# Mutating a nanobody against HybF, variant by variant

Target, the hydrogenase nickel incorporation protein HybF from an unclassified Actinomycetota organism: MHEIGITQGIIDRAREAAVQNGAERITEVHIVITPVADFTEDALQMFFTMLTEDDDLFRGAVLHADHRPVAATCQECGDEFSVEAPGPTCPKCGSFNVRLDPEAPMVQLTDVIIDEG

Starting nanobody (VHH): QVQLVESGGGSVQAGGSLRLSCAASGNISSISAMGWFRQAPGKEREGVAALIIGIGRIYYADSVKGRFTVSLDNAKNTVYLQMNSLKPEDTALYYCAAQENAFVYKLKDASSYDYWGQGTQVTVSA

The two are predicted to dock like this:
């Protein structure tokens, strides 16, 4: 599944960063999800739990997701606006011919919190 | 460079309240976390509370949970520590500290903080 690979990538990045900082434990992993994503936060939460359940570095770790908007351009009138949910229409002209920012990520790791006790 | 200036310390009787302020100045756009530490005479410096600015995540030491509250005024670049139900054990020199450009946070570890204020004294009498 596409979501499991994304979730594993987040875990791998968090592990690498934490280990480079001498961590014994990761307590929180913070991510951003955007409307570009074709999956739910619930799916990421489920895979995070599954992929970390036997990993001492992630013992008790919580995945926190922040849902952020994405910049968009109407392909009919050129208007630029912010999209917070899938399936947008242009607020100026009503067209559904809208392009989301091609550089926007589906999910991005933003912060890792480590704690020794 | 970042400069941190604490204020609001003083003397109060047990059960009282104080509000500490930490004003940040200089190249503050790079600050990713701010924290409060305290050091009582003859004791090691300990973490009290911390805030990761970008995500709003707040840490409190167990000894102050429910009594202390951290808040941030972005317009004034100032972090506050509201201290309620103060106890004699809270008597200490209180320091403000900041982390620059952190991605991984060890919020209660003083060695993770790049900038420090000079401290403000809090004294709680029985």
């Amino acid at each position: 599944m596409h979501e499991i690979g994304i979730t594993q990538g987040i875990i791998d990045r968090a592990r690498e960063a934490a280990v480079q900082n001498g961590a014994e434990r990761i307590t929180e992993v913070h991510i951003v999800i955007t409307p570009v994503a074709d999956f739910t936060e619930d799916a990421l939460q489920m895979f995070f739990t599954m992929l970390t359940e036997d990993d001492d570095l992630f013992r008790g770790a919580v995945l926190h997701a922040d849902h952020r908007p994405v910049a968009a351009t109407c392909q009919e009138c050129g208007d630029e606006f912010s999209v917070e949910a899938p399936g947008p229409t242009c607020p100026k002209c009503g067209s559904f011919n809208v392009r989301l920012d091609p550089e926007a990520p589906m999910v991005q790791l933003t912060d890792v919190i480590i704690d020794e006790g | 460079q970042v400069q941190l200036v604490e204020s609001g310390g003083g003397s109060v009787q047990a059960g009282g309240s104080l509000r500490l302020s930490c004003a940040a100045s200089g190249n503050i756009s790079s600050i990713s976390a701010m924290g409060w530490f305290r050091q009582a005479p003859g004791k090691e410096r300990e973490g009290v509370a911390a805030l990761i600015i970008g995500i709003g995540r707040i840490y409190y030491a167990d000894s102050v949970k429910g009594r202390f509250t951290v808040s941030l005024d972005n317009a004034k670049n100032t972090v506050y520590l509201q201290m309620n139900s103060l106890k004699p054990e809270d008597t200490a020199l209180y320091y403000c500290a900041a982390q620059e450009n952190a991605f991984v946070y060890k919020l209660k570890d003083a060695s993770s903080y790049d900038y420090w204020g000079q401290g403000t004294q809090v004294t709680v009498s029985a």

The site on HybF takes in helix residues A17 and N21, the loop at G22 and A23, strand residues E28 and H30, and the strand from T110 to I114, which runs into D115 and E116. The nanobody meets it with CDR2 and CDR3. Numbering is sequential along each chain, without any antibody scheme.

All structures and binding effects here are computed, and none is a laboratory measurement. Mutations are always in the nanobody, and each variant is built on and compared with the parent, meaning the best design so far.

## 1. Y105M+L107P

In CDR3, Y105 lies against target D111 and I113 and makes backbone hydrogen bonds with V112 and I114. L107 also touches target I113.

The nanobody bearing Y105M+L107P is predicted to engage HybF far less tightly than the parent. It has no reliable modelled placement, so the new contacts are unknown, and this comparison cannot separate the two mutations.

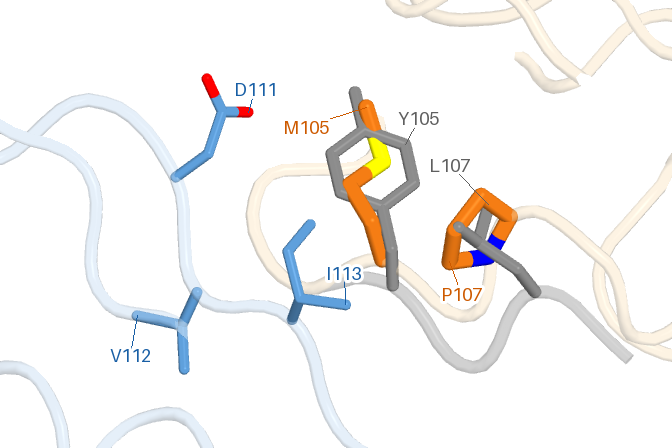
Y105M+L107P near target D111, V112 and I113, with old side chains gray, new ones orange and target residues blue. Here and below, any dashes link polar atoms that lie close in one sampled model; the text counts only contacts that most of the models share.

## 2. I55V+R57A

In CDR2, I55 rests on target H30 and D111, while R57 forms a salt bridge with target E28.

With I55V+R57A, the nanobody is expected to bind much less readily, and its position becomes uncertain. Valine has a shorter reach and alanine cannot pair with an acid, so either could loosen CDR2.

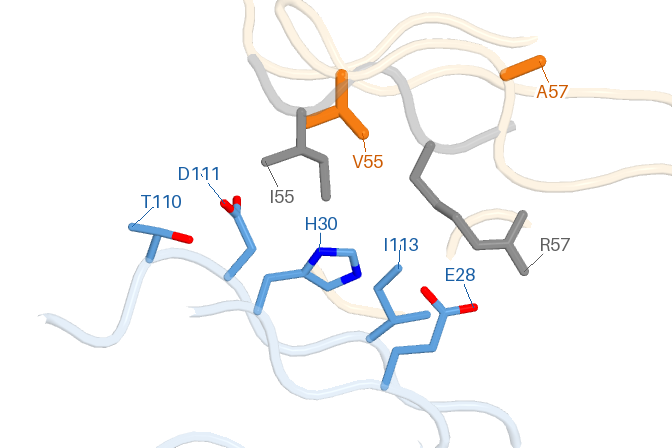
I55V+R57A laid onto the parent's pose, near target E28, H30 and D111.

## 3. I55V+V104I

I55V now comes with a mutation at V104, which sits in CDR3 between target A17, N21 and I114.

If tested, this pair should come out far behind the parent. No dependable complex emerges. Both swaps look conservative, but a methyl group lost at 55 or added at 104 may matter where the fit is close.

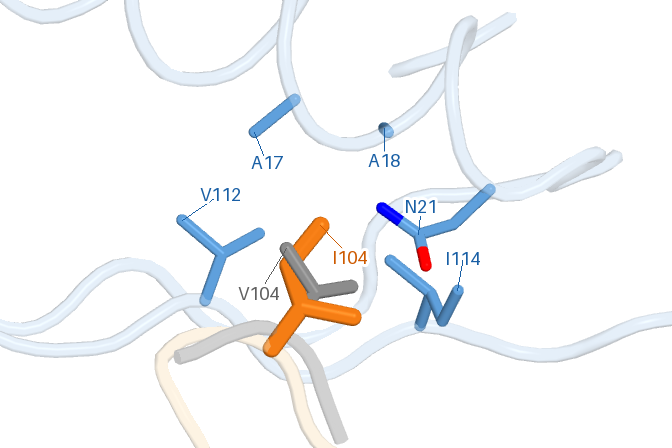
V104I near target A17, N21 and I114.

## 4. R57I+F103Y+K108N

R57 pairs with target E28. In CDR3, F103 covers target A17 and the stretch from L109 to V112, with a backbone hydrogen bond to V112, while K108 only grazes target D115.

Judged against the parent, this variant's predicted hold is much looser, and its placement is unresolved. Removing two positive charges beside an acidic surface is a plausible cause, though the added hydroxyl at 103 could also contribute.

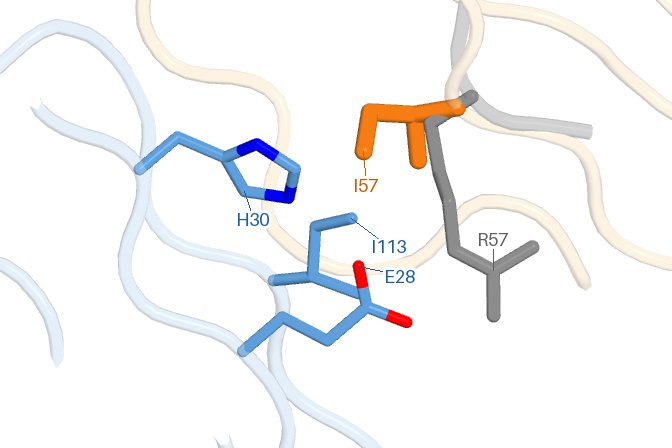
R57I laid onto the parent's pose, near target E28, H30 and I113.

## 5. V104L+K106H

V104 sits between the target's helix and I114. K106 lies along target I114 and forms a salt bridge with E116.

The prediction marks V104L+K106H as probably a worse binder, with no trustworthy geometry to inspect. Leucine may crowd the space at 104, and histidine, shorter and mostly neutral, is a poor substitute for lysine in a salt bridge.

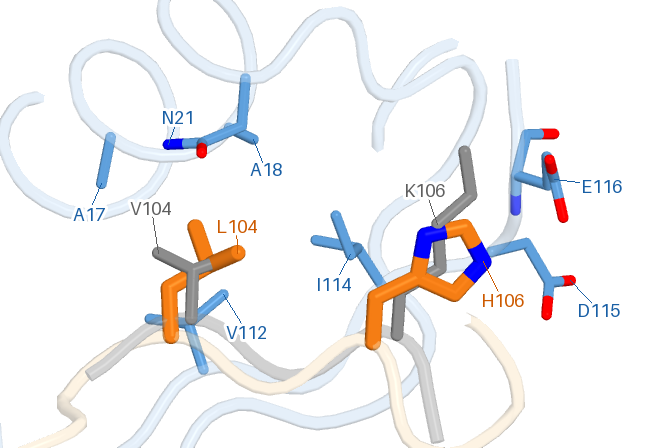
V104L+K106H near target A17, N21, I114 and E116.

## 6. F103G

This removes the ring that covers target A17 and L109 to V112.

The F103G nanobody is predicted to engage far less tightly than the parent, and it finds no convincing position. The loss belongs to this one mutation. In this parent, the loop may depend on the ring's contacts or on being stiffer than glycine allows.

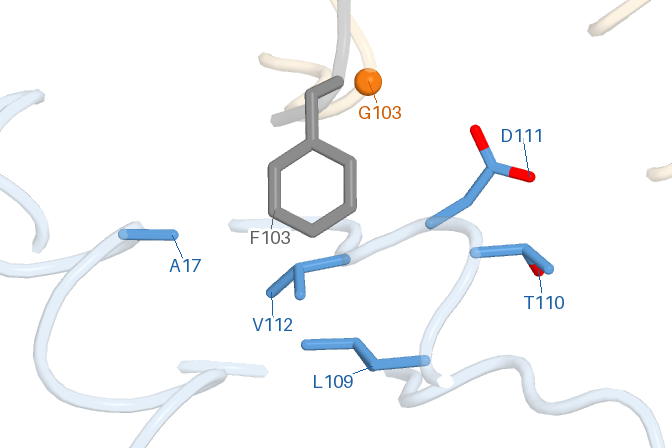
F103G near target A17, T110, D111 and V112.

## 7. L107P

Here only L107, which touches target I113, is changed.

With L107P, the nanobody is expected to bind much more readily, and this becomes the parent. Proline keeps the I113 contact and also reaches target E116. CDR2 adjusts too: Y59 gains a hydrogen bond to target E28 and leans on E28 and I113, while I52 leaves I113 and R57 no longer lies flush against E28.

Proline restricts the backbone, so it may hold CDR3 in a shape that suits the target strand. This also suggests that the loss in variant 1 came from Y105M, alone or in combination.

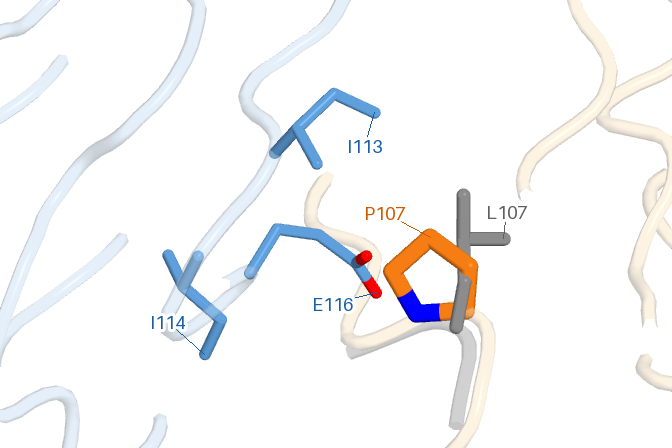
L107P near target I113, I114 and E116.

## 8. G54T

G54, in CDR2, has no lasting contact with HybF.

In a test, G54T should come out about level with the parent, and it is not kept. Threonine does form a hydrogen bond to target D111. That bond may only repay the cost of displacing water or giving up glycine's flexibility.

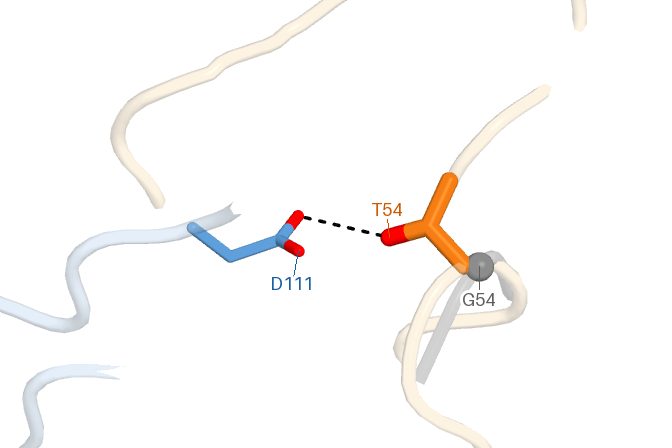
G54T near target D111.

## 9. F103G+K106R

F103 still covers target A17 and L109 to V112. In this parent, K106 lies along target I114 and makes its salt bridge with D115.

Against the parent, the pair's predicted hold is firmer, and both mutations are carried forward. G103 loses the ring's contacts but keeps the backbone hydrogen bond to target V112. R106 retains I114 and D115 and adds hydrogen bonds to the backbone of target N21 and G22.

Arginine's broad, donor-rich tip plausibly ties the target's helix end to its strand. Neither mutation is isolated here, but compare variant 6: losing the ring is tolerated once P107 and R106 are present.

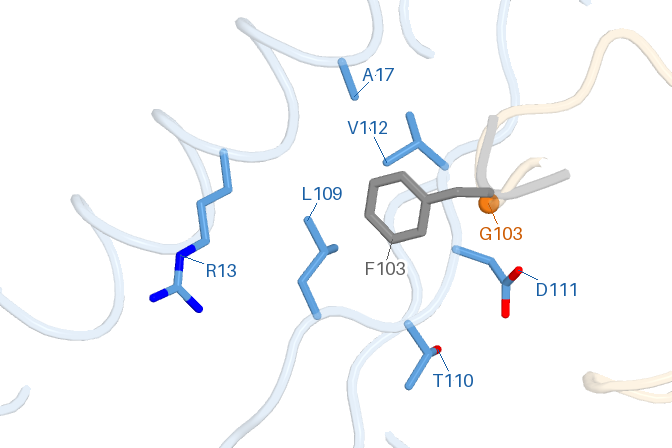
F103G near target A17, T110, D111 and V112.

## 10. D109K

The nanobody's D109, in CDR3, sat near the like charge of target E116 in the starting design, but has no persistent contact in this parent.

D109K reads as probably a worse binder in the prediction, so it is dropped. Lysine finds no lasting partner either. The contacts do not explain the loss, and an effect on the loop's own shape is only a guess.

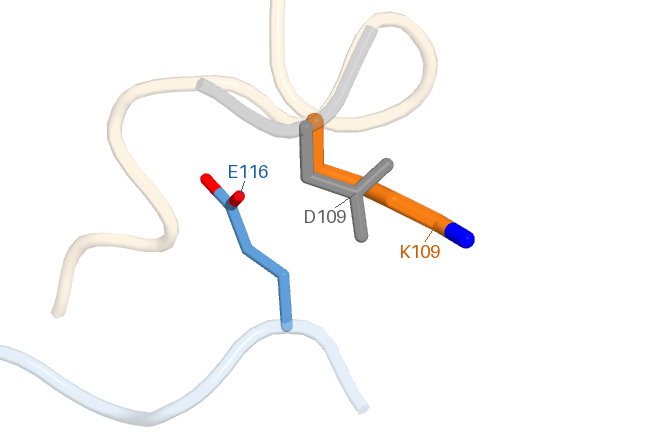
D109K near target E116.

## 11. G54H+R106L+P107Q

G54 has no regular target partner. R106 links target N21, G22, I114 and D115, and P107 rests on target I113.

The nanobody bearing all three is predicted to engage far less tightly than the parent, with no credible docking arrangement. Leucine cannot make arginine's polar bonds, glutamine releases proline's restraint, and histidine adds bulk at 54. Any of these could contribute.

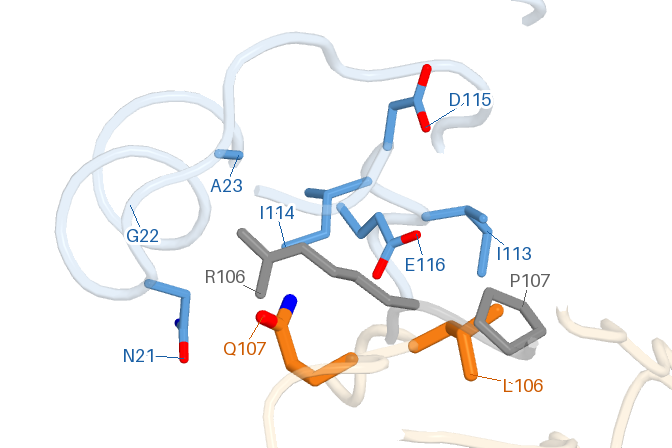
R106L+P107Q near target N21, G22, I113, I114 and D115.

## 12. V104F

V104 occupies the space between target A17, N21 and I114.

With V104F, the nanobody is expected to bind less readily. The ring keeps those neighbours and adds target A18, A23 and V112, while Y59 and K108 gain contact with target D115. However, I55 loses target D111, and R106 loses its hydrogen bond to target G22.

The larger side chain seems to shift the nanobody off its other supports. Touching more of the target need not mean fitting it better.

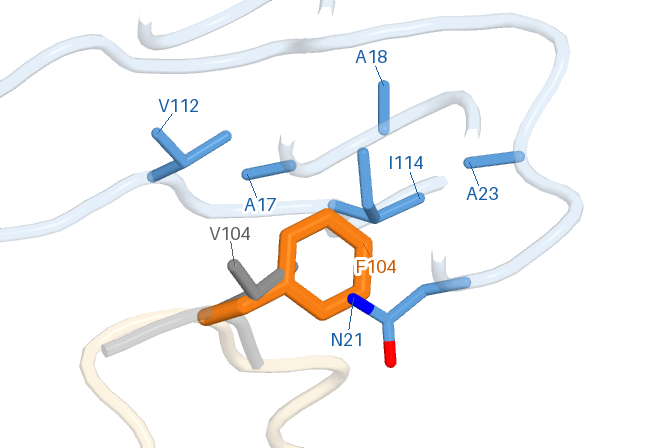
V104F near target A17, A18, N21, A23, V112 and I114.

## 13. K108S

In this parent, K108 forms a salt bridge with target E116.

If tested, K108S should finish far behind the parent. Serine makes no lasting contact, and R57 also slips off target H30. The simplest reading is that this acidic edge needs a long, positive side chain, and serine has neither the reach nor the charge.

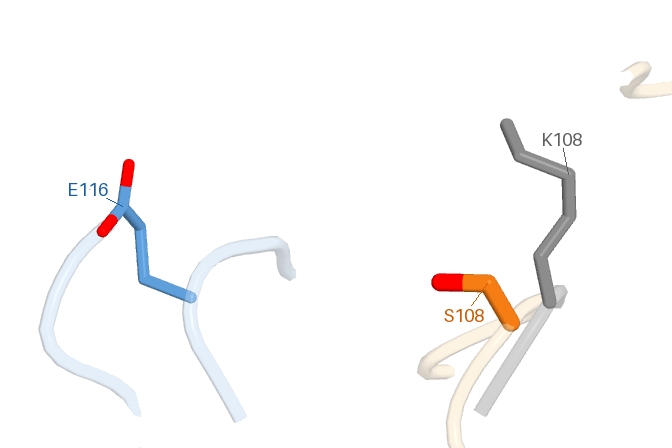
K108S near target E116.

## 14. I55L+R106K+P107G

I55 rests on target H30 and D111, R106 bonds to target N21, G22 and D115, and P107 touches target I113.

Compared with the parent, this variant's computed hold is much looser, and no placement is reliable. Lysine preserves the charge but offers fewer hydrogen bond donors, glycine frees the backbone, and leucine moves the branch point at 55. Their shares cannot be separated.

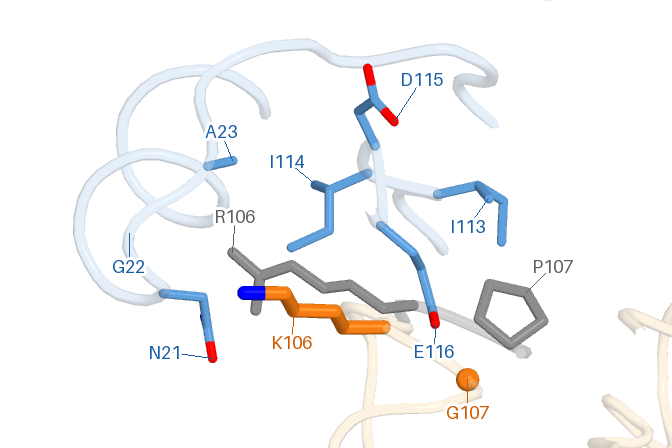
R106K+P107G near target N21, G22, I113, I114 and D115.

## 15. M34L+R57K+Y105H

M34, in CDR1, stays clear of the target. R57 pairs with target E28 and touches H30. Y105 lies over target D111 and I113, with backbone hydrogen bonds to V112 and I114.

The prediction for this trio is probably a better binder, and it becomes the parent. L34 remains out of contact, and K57 keeps the E28 salt bridge while giving up H30. H105 preserves tyrosine's contacts and adds a hydrogen bond to target D111.

Histidine appears to suit this mixed surface, offering a flat ring to I113 and a polar nitrogen to D111. That is a reasonable explanation, but none of the three is tried alone.

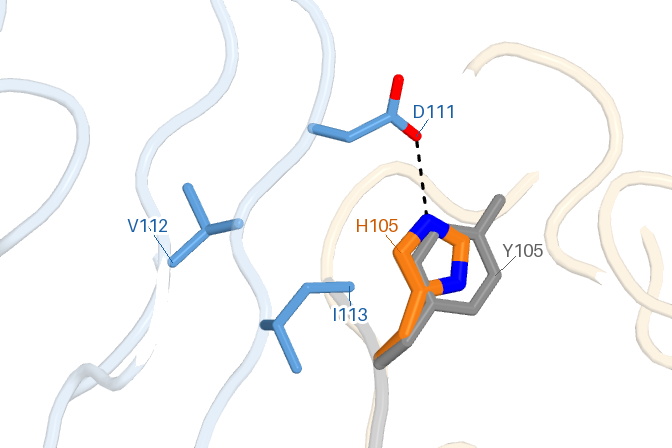
Y105H near target D111, V112 and I113.

## 16. G54T

In the current parent, G54 just brushes target R68 and D111.

The G54T nanobody is predicted to engage about as tightly as the parent, so glycine stays. Threonine again forms a hydrogen bond to target D111. As in variant 8, the bond seems to give back only what it costs.

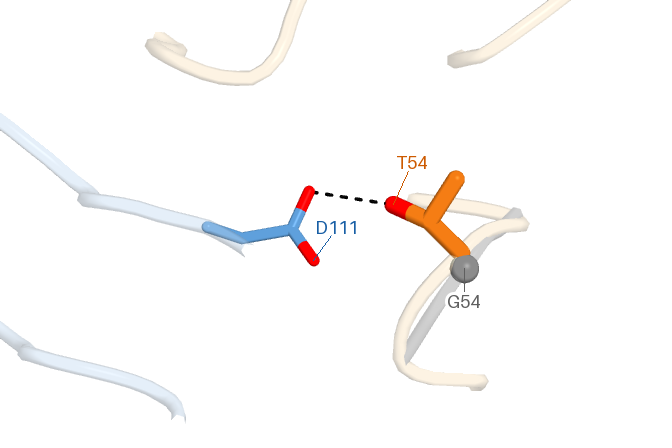
G54T near target D111.

## 17. I55V+Y59K+P107L

I55 touches target H30 and D111. Y59 hydrogen bonds to target E28 and lies against E28, I113 and E116, while P107 also meets I113.

With these three, the nanobody is expected to bind much less readily, and its position is uncertain. Reversing the helpful L107P is a likely contributor. Lysine at 59 might attract the nearby acids, but it lacks tyrosine's flat face, and the shorter valine may cost something too.

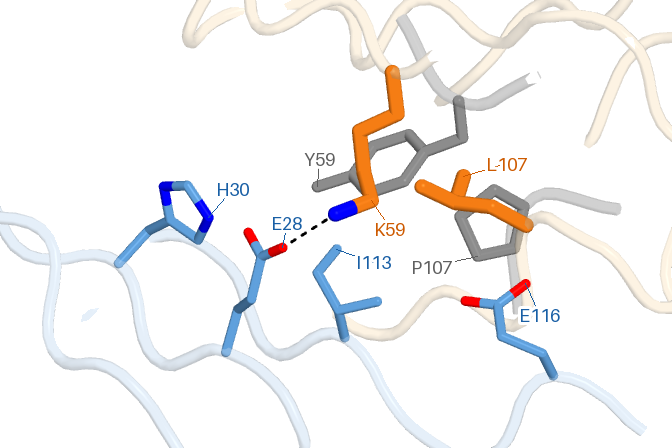
Y59K+P107L near target E28, H30, I113 and E116.

## 18. Y59T+V104T+R106K

Y59 spans target E28, I113 and E116. V104 sits among target A17, N21 and I114, and R106 links target N21 and G22 to D115.

In a test, this variant should fall far behind the parent. The modelled complex is too uncertain to read. Threonine is much shorter than tyrosine at 59 and brings a hydroxyl into a largely nonpolar spot at 104, while lysine may lose arginine's backbone bonds.

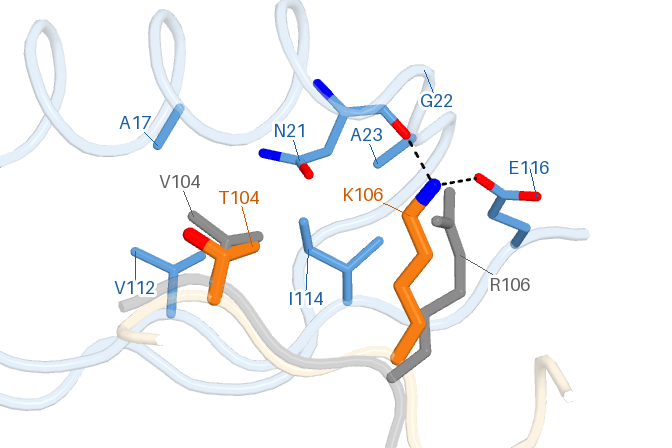
V104T+R106K near target A17, N21, G22 and I114.

## The resulting design

The best design is variant 15, carrying M34L+R57K+F103G+Y105H+K106R+L107P. It is predicted to bind far better than the starting nanobody, and its interface is modelled with confidence.

Final sequence: QVQLVESGGGSVQAGGSLRLSCAASGNISSISALGWFRQAPGKEREGVAALIIGIGKIYYADSVKGRFTVSLDNAKNTVYLQMNSLKPEDTALYYCAAQENAGVHRPKDASSYDYWGQGTQVTVSA

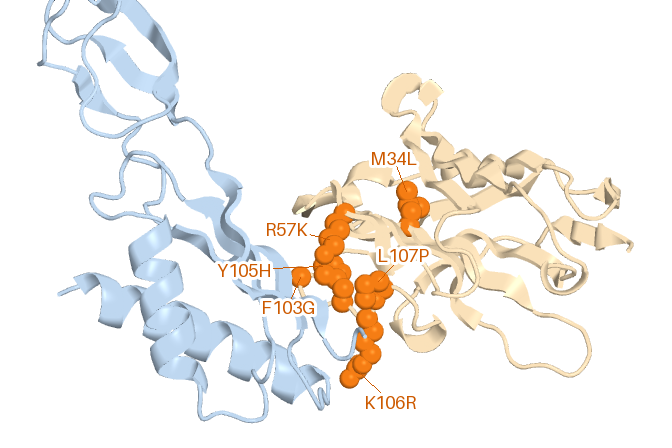
The whole final complex, with HybF pale blue, the nanobody pale orange and side chains that differ from the start as orange spheres.

## What HybF wants from a binder

The predictions favor a CDR3 that pairs with the target strand, through backbone hydrogen bonds from nanobody positions 103 and 105 to target V112 and I114. Around that pairing they favor a small nonpolar valine at 104, a ring at 105 that can also bond to target D111, and proline at 107 against target I113. Glycine at 103 fares well only alongside P107 and R106.

They also favor positive side chains that actually reach the target's acids: K57 to E28, R106 to D115 and K108 to E116, with the arginine also bonding to the target backbone at N21 and G22. In CDR2, I55 covers target H30 and D111, and Y59 spans E28 and I113. Every variant replacing I55 or Y59 is predicted to be worse, though always with other mutations present.

The predictions argue against a bulky ring at 104, losing the charge at 108, and combinations that remove R106 or P107. They give no reward for an extra hydrogen bond at 54, and they penalize a lysine at 109, where it has no target partner.